User: The target is antibiotic biosynthesis monooxygenase from Nocardia: MTNLVVVARVSATPADADELERRLRLLSDASKTEPGCLEYEVFRSSEHPERFVSIEKYTDADAFAAHRETEHFHSIGLAQVIPMLATRDIQVYPADSRLG

The starting antibody Fv, numbered sequentially along each chain, is: VH: QVQLQQSGPELVKPGASVKMSCKASGYDFTSRPIGWVKQRTGQGLEWIGEIWPKSGSTYYNEKFKDKATLTADKSSNTAYMQLSSLTSEDSAVYFCARGPGNGSLAFDYWGQGTTVTVSS VL: DIELTQSPASLSASVGETVTITCRASGNSFTTAAWYQQKQGKSPQLLVYKYTNLADGVPSRFSGSGSGTQYSLKINSLQPEDFGSYYCQHVDPDNIYTFGGGTKLEIK

This is the structural model for those sequences.
Amino acid sequence: MTNLVVVARVSATPADADELERRLRLLSDASKTEPGCLEYEVFRSSEHPERFVSIEKYTDADAFAAHRETEHFHSIGLAQVIPMLATRDIQVYPADSRLG
Amino acid sequence: QVQLQQSGPELVKPGASVKMSCKASGYDFTSRPIGWVKQRTGQGLEWIGEIWPKSGSTYYNEKFKDKATLTADKSSNTAYMQLSSLTSEDSAVYFCARGPGNGSLAFDYWGQGTTVTVSS
Amino acid sequence: DIELTQSPASLSASVGETVTITCRASGNSFTTAAWYQQKQGKSPQLLVYKYTNLADGVPSRFSGSGSGTQYSLKINSLQPEDFGSYYCQHVDPDNIYTFGGGTKLEIK
């Protein structure tokens, strides 16, 4: 099975941006403890500080499914992050589709 | 032997509330979420929401967020669902089910169901 | 909002026949699939997860196929205990679960 790359683009209102960053960091720290999570990093847009992207890498599709079944995904991701989002777009790619 | 044992049938009046239980055994209750599913007579299945017993965190189908309240008691390995402001549309069988594990994103064990009948 | 269209809604078949039930999810979101059997008066039971994986204890005459938004459940050589209702399941990236409308499989 090939590695999966996940690009999750999220935003909040400007007033909520700092709290979203805090919650995204909590989710990132917890997700890095998963055996199948190879990379997890959150970036904040310099031009649009209410916008964030997480770039994640999992060993395969089963590892990404396992990520979605963790307590931290439920208690931080579903319970704290998603309800405060203004926008959200999740893109999932096989890593071997890389052209460069 | 994973088992989910649900409380018995309920006959209730419109406008009231009802609270039902789902007792888990045969696995670590805090290791998996408990999902809840509605089935009206002769109809399909609707996912209501889930609770993660370890933290008490809940996540609801938007349709049910003002109808259902999910709680869990770790000391008794029991999850609960309360339905409020009952109407005839709430008459149904309600199942609890053990949430996904091992990457399945599926419910692998189900309780026997609790029948709620709302009548005047 | 993902709609999950399951067909057929009802099906009559004889013991020994082979039947296929299909589901189609709307949209292009990342997803996975599962199938459940529900006998009259009983709770659902998981048959298939991740499109093709049989749950523990499910006979090999059951098989799942497909990927993405279109998938099927096939039952080879129907047995008397296979009659009942069948439901497909979709789950989106936000962990919202949707079930198909169901297929009632009756003995002819």

All structures and outcomes here are computed predictions, untested by experiment.

What does H:G103E do in the heavy chain's CDR-H3?

Advisor: Predicted binding is much weaker. The backbone of H:G103 hydrogen-bonds to the target's E69, whereas the variant has no reliable pose to examine. A carboxylate near the target's acidic D62 and E69 may be repelled.

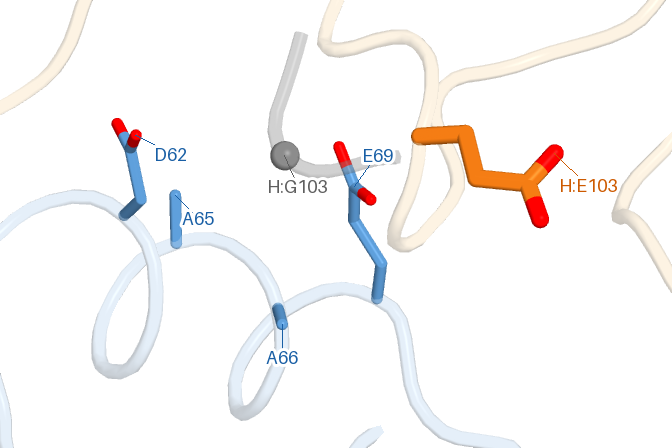
H:G103E overlaid on the earlier design's pose near D62, A65, A66 and E69, with the old side chain gray, the new one orange and target residues blue. The close-ups each come from a single predicted structure, whose polar contacts are dashed; the discussion ignores those that don't recur across predictions.

User: What about L:T32R, in the light chain's CDR-L1?

Advisor: This design ranks higher and becomes the parent sequence. L:T32 makes no consistent contact, while arginine forms a salt bridge with the target's D62 and packs against A65. Its length and positive charge seem to suit this acidic stretch of helix.

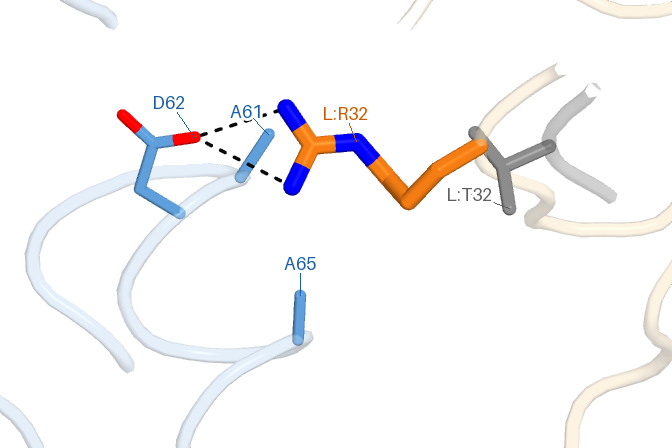
L:T32R with target residues A61, D62 and A65.

User: How do H:S104K and H:L105K fare together in CDR-H3?

Advisor: The pair is predicted to be strongly deleterious. Both positions keep their backbone hydrogen bonds to E69, but lysine at H:105 packs only against E69, where leucine also covers A65 and R68. Neither lysine gains a salt bridge. Crowding charges against the helix could be costly, though their separate effects are unknown.

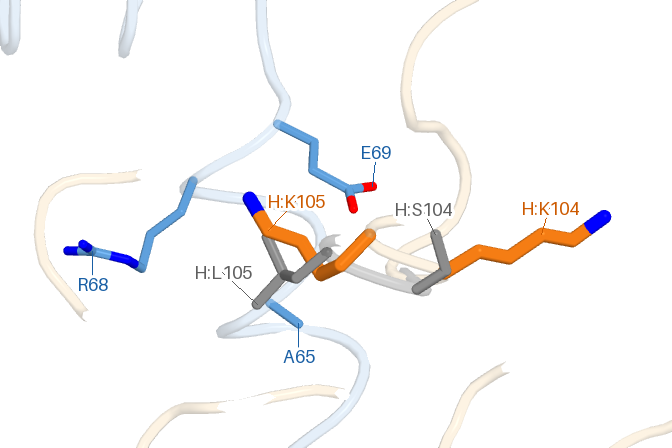
H:S104K and H:L105K with target residues A65, R68 and E69.

User: And H:L105I alone?

Advisor: It is predicted to be neutral, so the parent sequence stays. Isoleucine retains the backbone bond to E69 but loses leucine's packing, while H:G101 gains a bond to E69 and H:S55 one to E71. These may compensate. Some light-chain packing on A65, R88 and I90 disappears, as it does with the lysines, so that loss hardly explains their result.

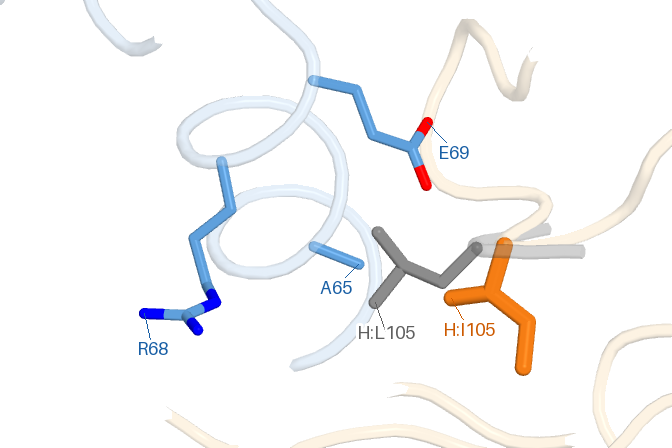
H:L105I with target residues A65, R68 and E69.

User: What happens with H:S57Q and H:Y59F in CDR-H2?

Advisor: This design is expected to be a weaker binder. H:S57 hydrogen-bonds to S75 and packs against it, but glutamine merely grazes A79. Phenylalanine at H:59 keeps tyrosine's contact with L78 and adds H74 and A79. Losing the serine's close fit may outweigh that gain, although neither replacement is isolated.

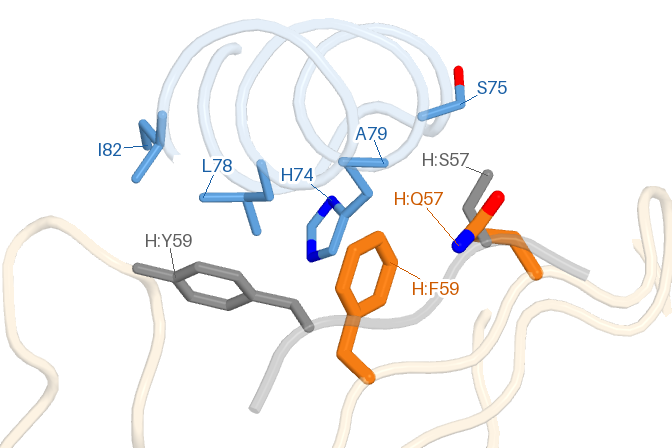
H:S57Q and H:Y59F with target residues H74, S75, L78, A79 and I82.

User: What does H:E50R do in the same loop?

Advisor: It ranks far lower. H:E50 hydrogen-bonds to the target's H74 and packs against it, whereas arginine only brushes H74 and L78. A carboxylate can accept a hydrogen bond from histidine; arginine's longer, positive side chain cannot, which probably matters here.

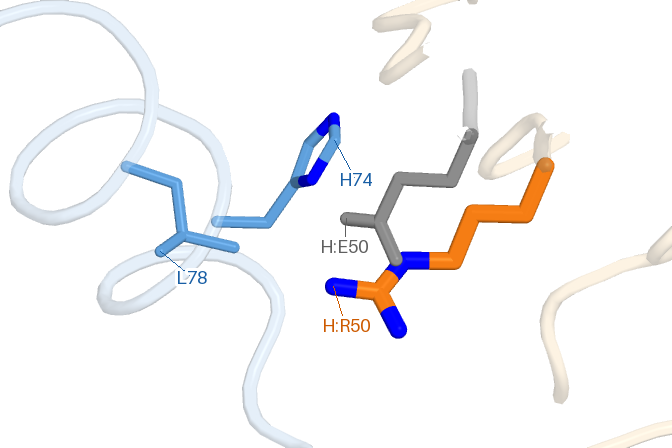
H:E50R with target residues H74 and L78.

User: How about H:G101D in CDR-H3?

Advisor: Predicted binding is essentially unchanged, and the parent sequence keeps its glycine. Both residues make only marginal contact with E69. The added charge may lie far enough from that glutamate to cost little.

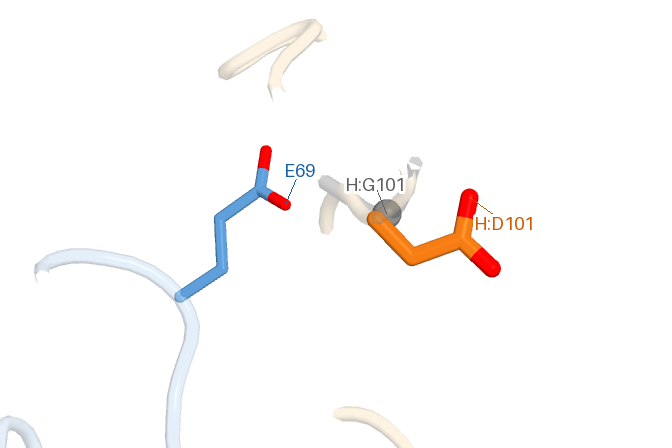
H:G101D with target residue E69.

User: And H:W52H in CDR-H2?

Advisor: The replacement is predicted to be deleterious. Tryptophan packs against E71 and H74. Histidine keeps the H74 contact and hydrogen-bonds to E71 instead, while H:S57 stops packing on S75. The broad indole ring seems more useful against this helix than an extra polar bond.

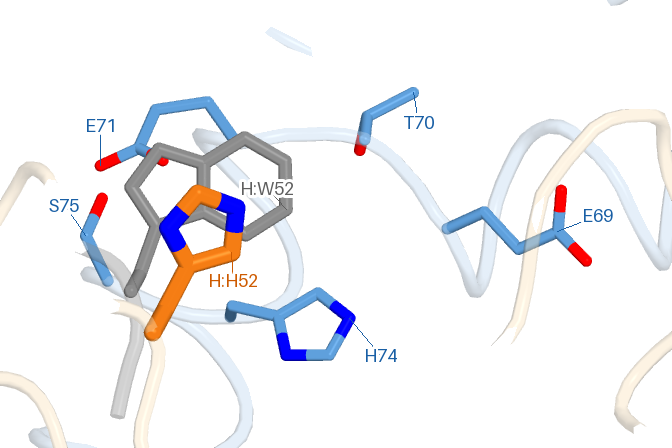
H:W52H with target residues E69, T70, E71, H74 and S75.

User: What comes of L:P93L in CDR-L3?

Advisor: It is expected to be a stronger binder and is carried forward with L:T32R. Proline packs only on I90. Leucine reaches F64, I90 and V92, a hydrophobic patch where helix meets strand, and its backbone hydrogen-bonds to R88. Fuller coverage of that patch and the new bond likely outweigh L:D94's lost packing on R88.

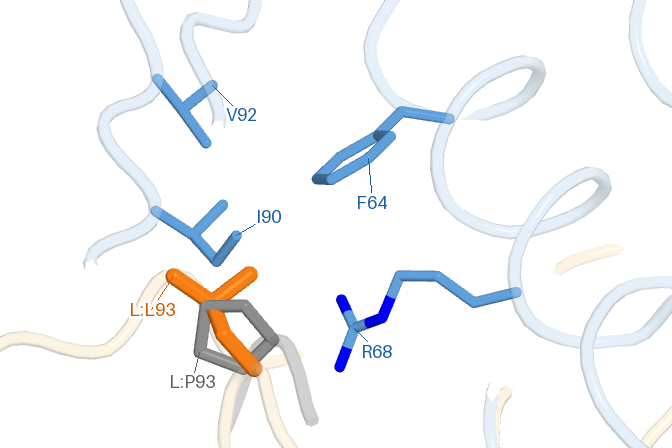
L:P93L with target residues F64, R68, I90 and V92.

User: What if H:G103Y in CDR-H3 is combined with L:F30Y in CDR-L1?

Advisor: Predicted binding is stronger, and both join the parent sequence. H:Y103 keeps glycine's backbone bond to E69 and adds packing on D62 and A66. L:Y30 retains F64 and V92 but gives up phenylalanine's contacts with the target's L4, A61 and R68. L:R32 also gains a bond to A61's backbone.

Neither replacement can be credited alone. Still, H:103 accommodates a large ring, suggesting that glutamate's problem there is charge rather than size.

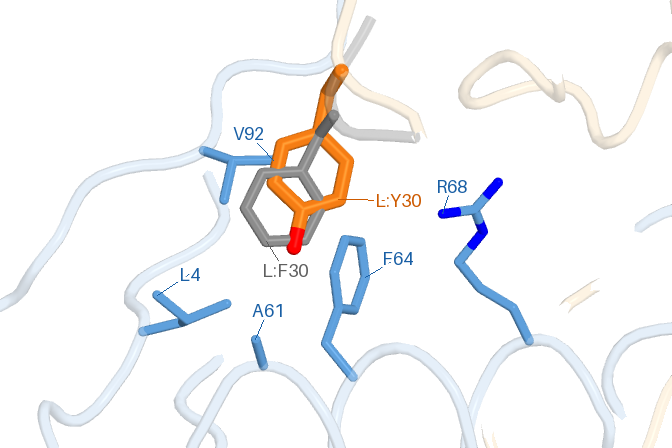
L:F30Y with target residues L4, A61, F64, R68 and V92.

User: How do H:T58S in CDR-H2 and L:Y30R fare?

Advisor: Together they rank lower. Threonine and serine at H:58 both scarcely reach A79. Arginine at L:30 keeps V92 but loses tyrosine's packing on F64. Swapping a ring for a charge beside hydrophobic residues is the likelier cause, though the pair leaves that uncertain.

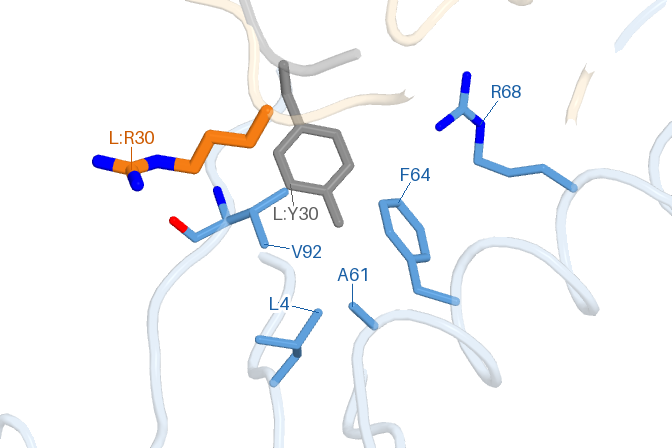
L:Y30R with target residues L4, A61, F64, R68 and V92.

User: What about L:K50R in CDR-L2?

Advisor: Predicted binding is weaker. Lysine and arginine both form a salt bridge with D62, and L:Y30 even gains packing on the target's L4 and A61. The contacts do not explain the drop.

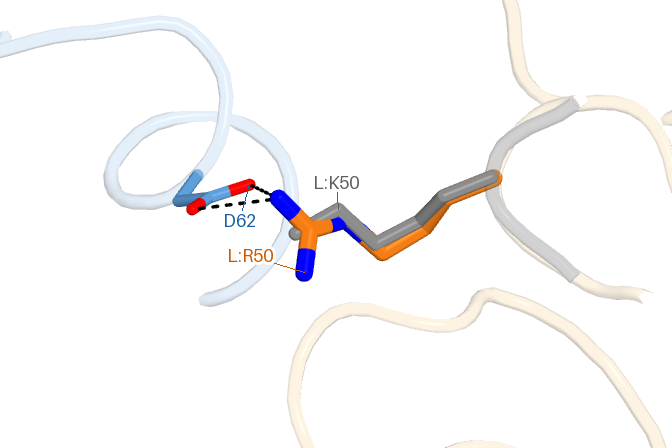
L:K50R with target residue D62.

User: And H:Y59M with L:L93W?

Advisor: This design is expected to be a much weaker binder. Methionine still packs on L78, and tryptophan keeps leucine's contacts with F64, R88, I90 and V92. However, H:S55 and H:S57 lose their hydrogen bonds to S75, with H:S55 bonding to E71 instead. Tryptophan's bulk or the missing tyrosine ring might shift the fit; the two cannot be separated.

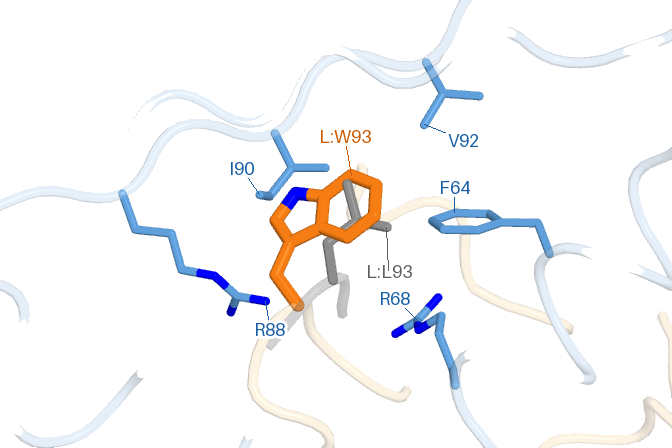
L:L93W with target residues F64, R68, R88, I90 and V92.

User: What does H:N102K do in CDR-H3?

Advisor: It is predicted to be strongly deleterious. H:N102 bonds to E69 through its backbone, while lysine makes no lasting contact. H:G101's bond to E69 and both serine bonds to S75 also vanish. Asparagine may support the loop shape that cradles E69, something a complementary charge does not ensure.

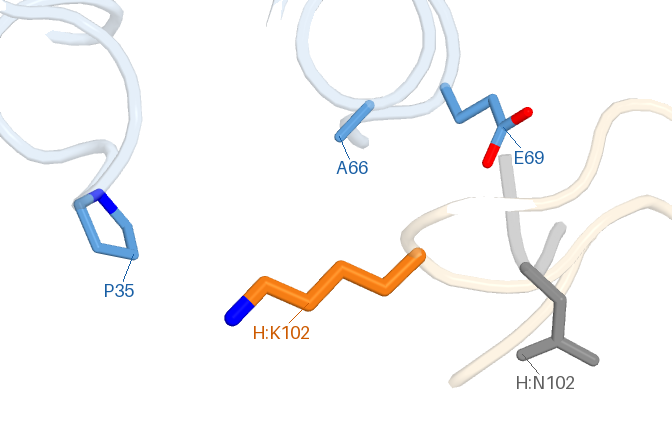
H:N102K with target residues P35, A66 and E69.

User: How does H:G101Y fare with H:L105I?

Advisor: The design ranks far lower. Tyrosine packs on E71 but loses the backbone bond that H:G101 now makes to E69. Isoleucine retains only packing on E69, losing leucine's backbone bond and its contacts with A65 and R68. The serine bonds to S75 go too. Since H:L105I is neutral in an earlier parent sequence, the bulky tyrosine is the likelier culprit, though the combination could matter.

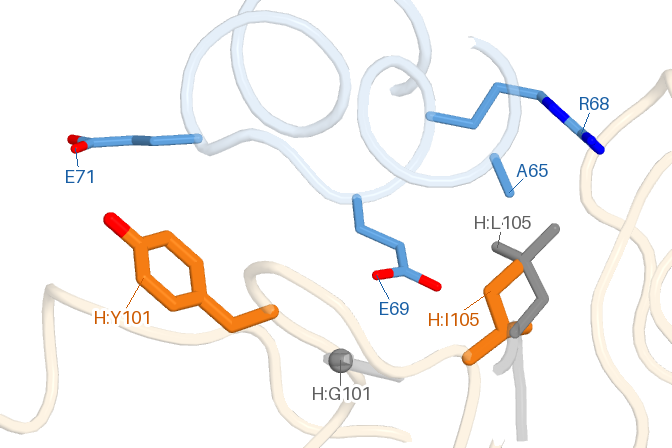
H:G101Y and H:L105I with target residues A65, R68, E69 and E71.

User: Which design is best overall, and what does this target want?

Advisor: The best carries H:G103Y, L:F30Y, L:T32R and L:P93L, and ranks far higher than the start, with a confidently predicted interface: VH: QVQLQQSGPELVKPGASVKMSCKASGYDFTSRPIGWVKQRTGQGLEWIGEIWPKSGSTYYNEKFKDKATLTADKSSNTAYMQLSSLTSEDSAVYFCARGPGNYSLAFDYWGQGTTVTVSS VL: DIELTQSPASLSASVGETVTITCRASGNSYTRAAWYQQKQGKSPQLLVYKYTNLADGVPSRFSGSGSGTQYSLKINSLQPEDFGSYYCQHVDLDNIYTFGGGTKLEIK

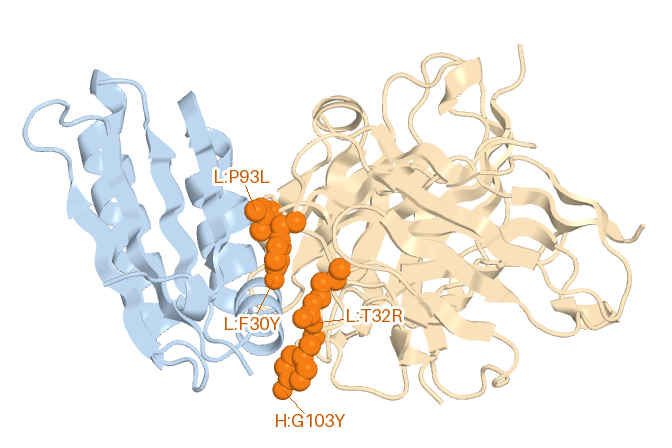
The final complex, with the target pale blue, the binder pale orange and side chains that differ from the start as orange spheres.

The predictions favor a CDR-H3 that holds the target's E69 through backbone hydrogen bonds from H:101 to H:105. That goes with glycine or aspartate at H:101, asparagine at H:102, tyrosine at H:103 and a hydrophobic residue at H:105.

Around D62, they favor positive charge, specifically L:R32 and L:K50. The patch of F64, I90 and V92 suits leucine at L:93 and an aromatic ring at L:30. Along the helix from E71 to L78, the preferred partners are the acceptor H:E50 for H74, the broad rings of H:W52 and H:Y59, and the small hydroxyl side chains of H:S55 and H:S57 for S75. Salt bridges from H:K54 to E71 and L:D94 to R88, and bonds from L:D92 and L:N95 to R68, also contribute contacts, but those positions are never varied.

The predictions argue against glutamate at H:103, lysine at H:102, arginine at H:50 or L:50, and histidine at H:52. Lysines at H:104 and H:105, arginine at L:30, and large aromatics at H:101 or L:93 also look unfavorable, though that evidence comes only from paired replacements.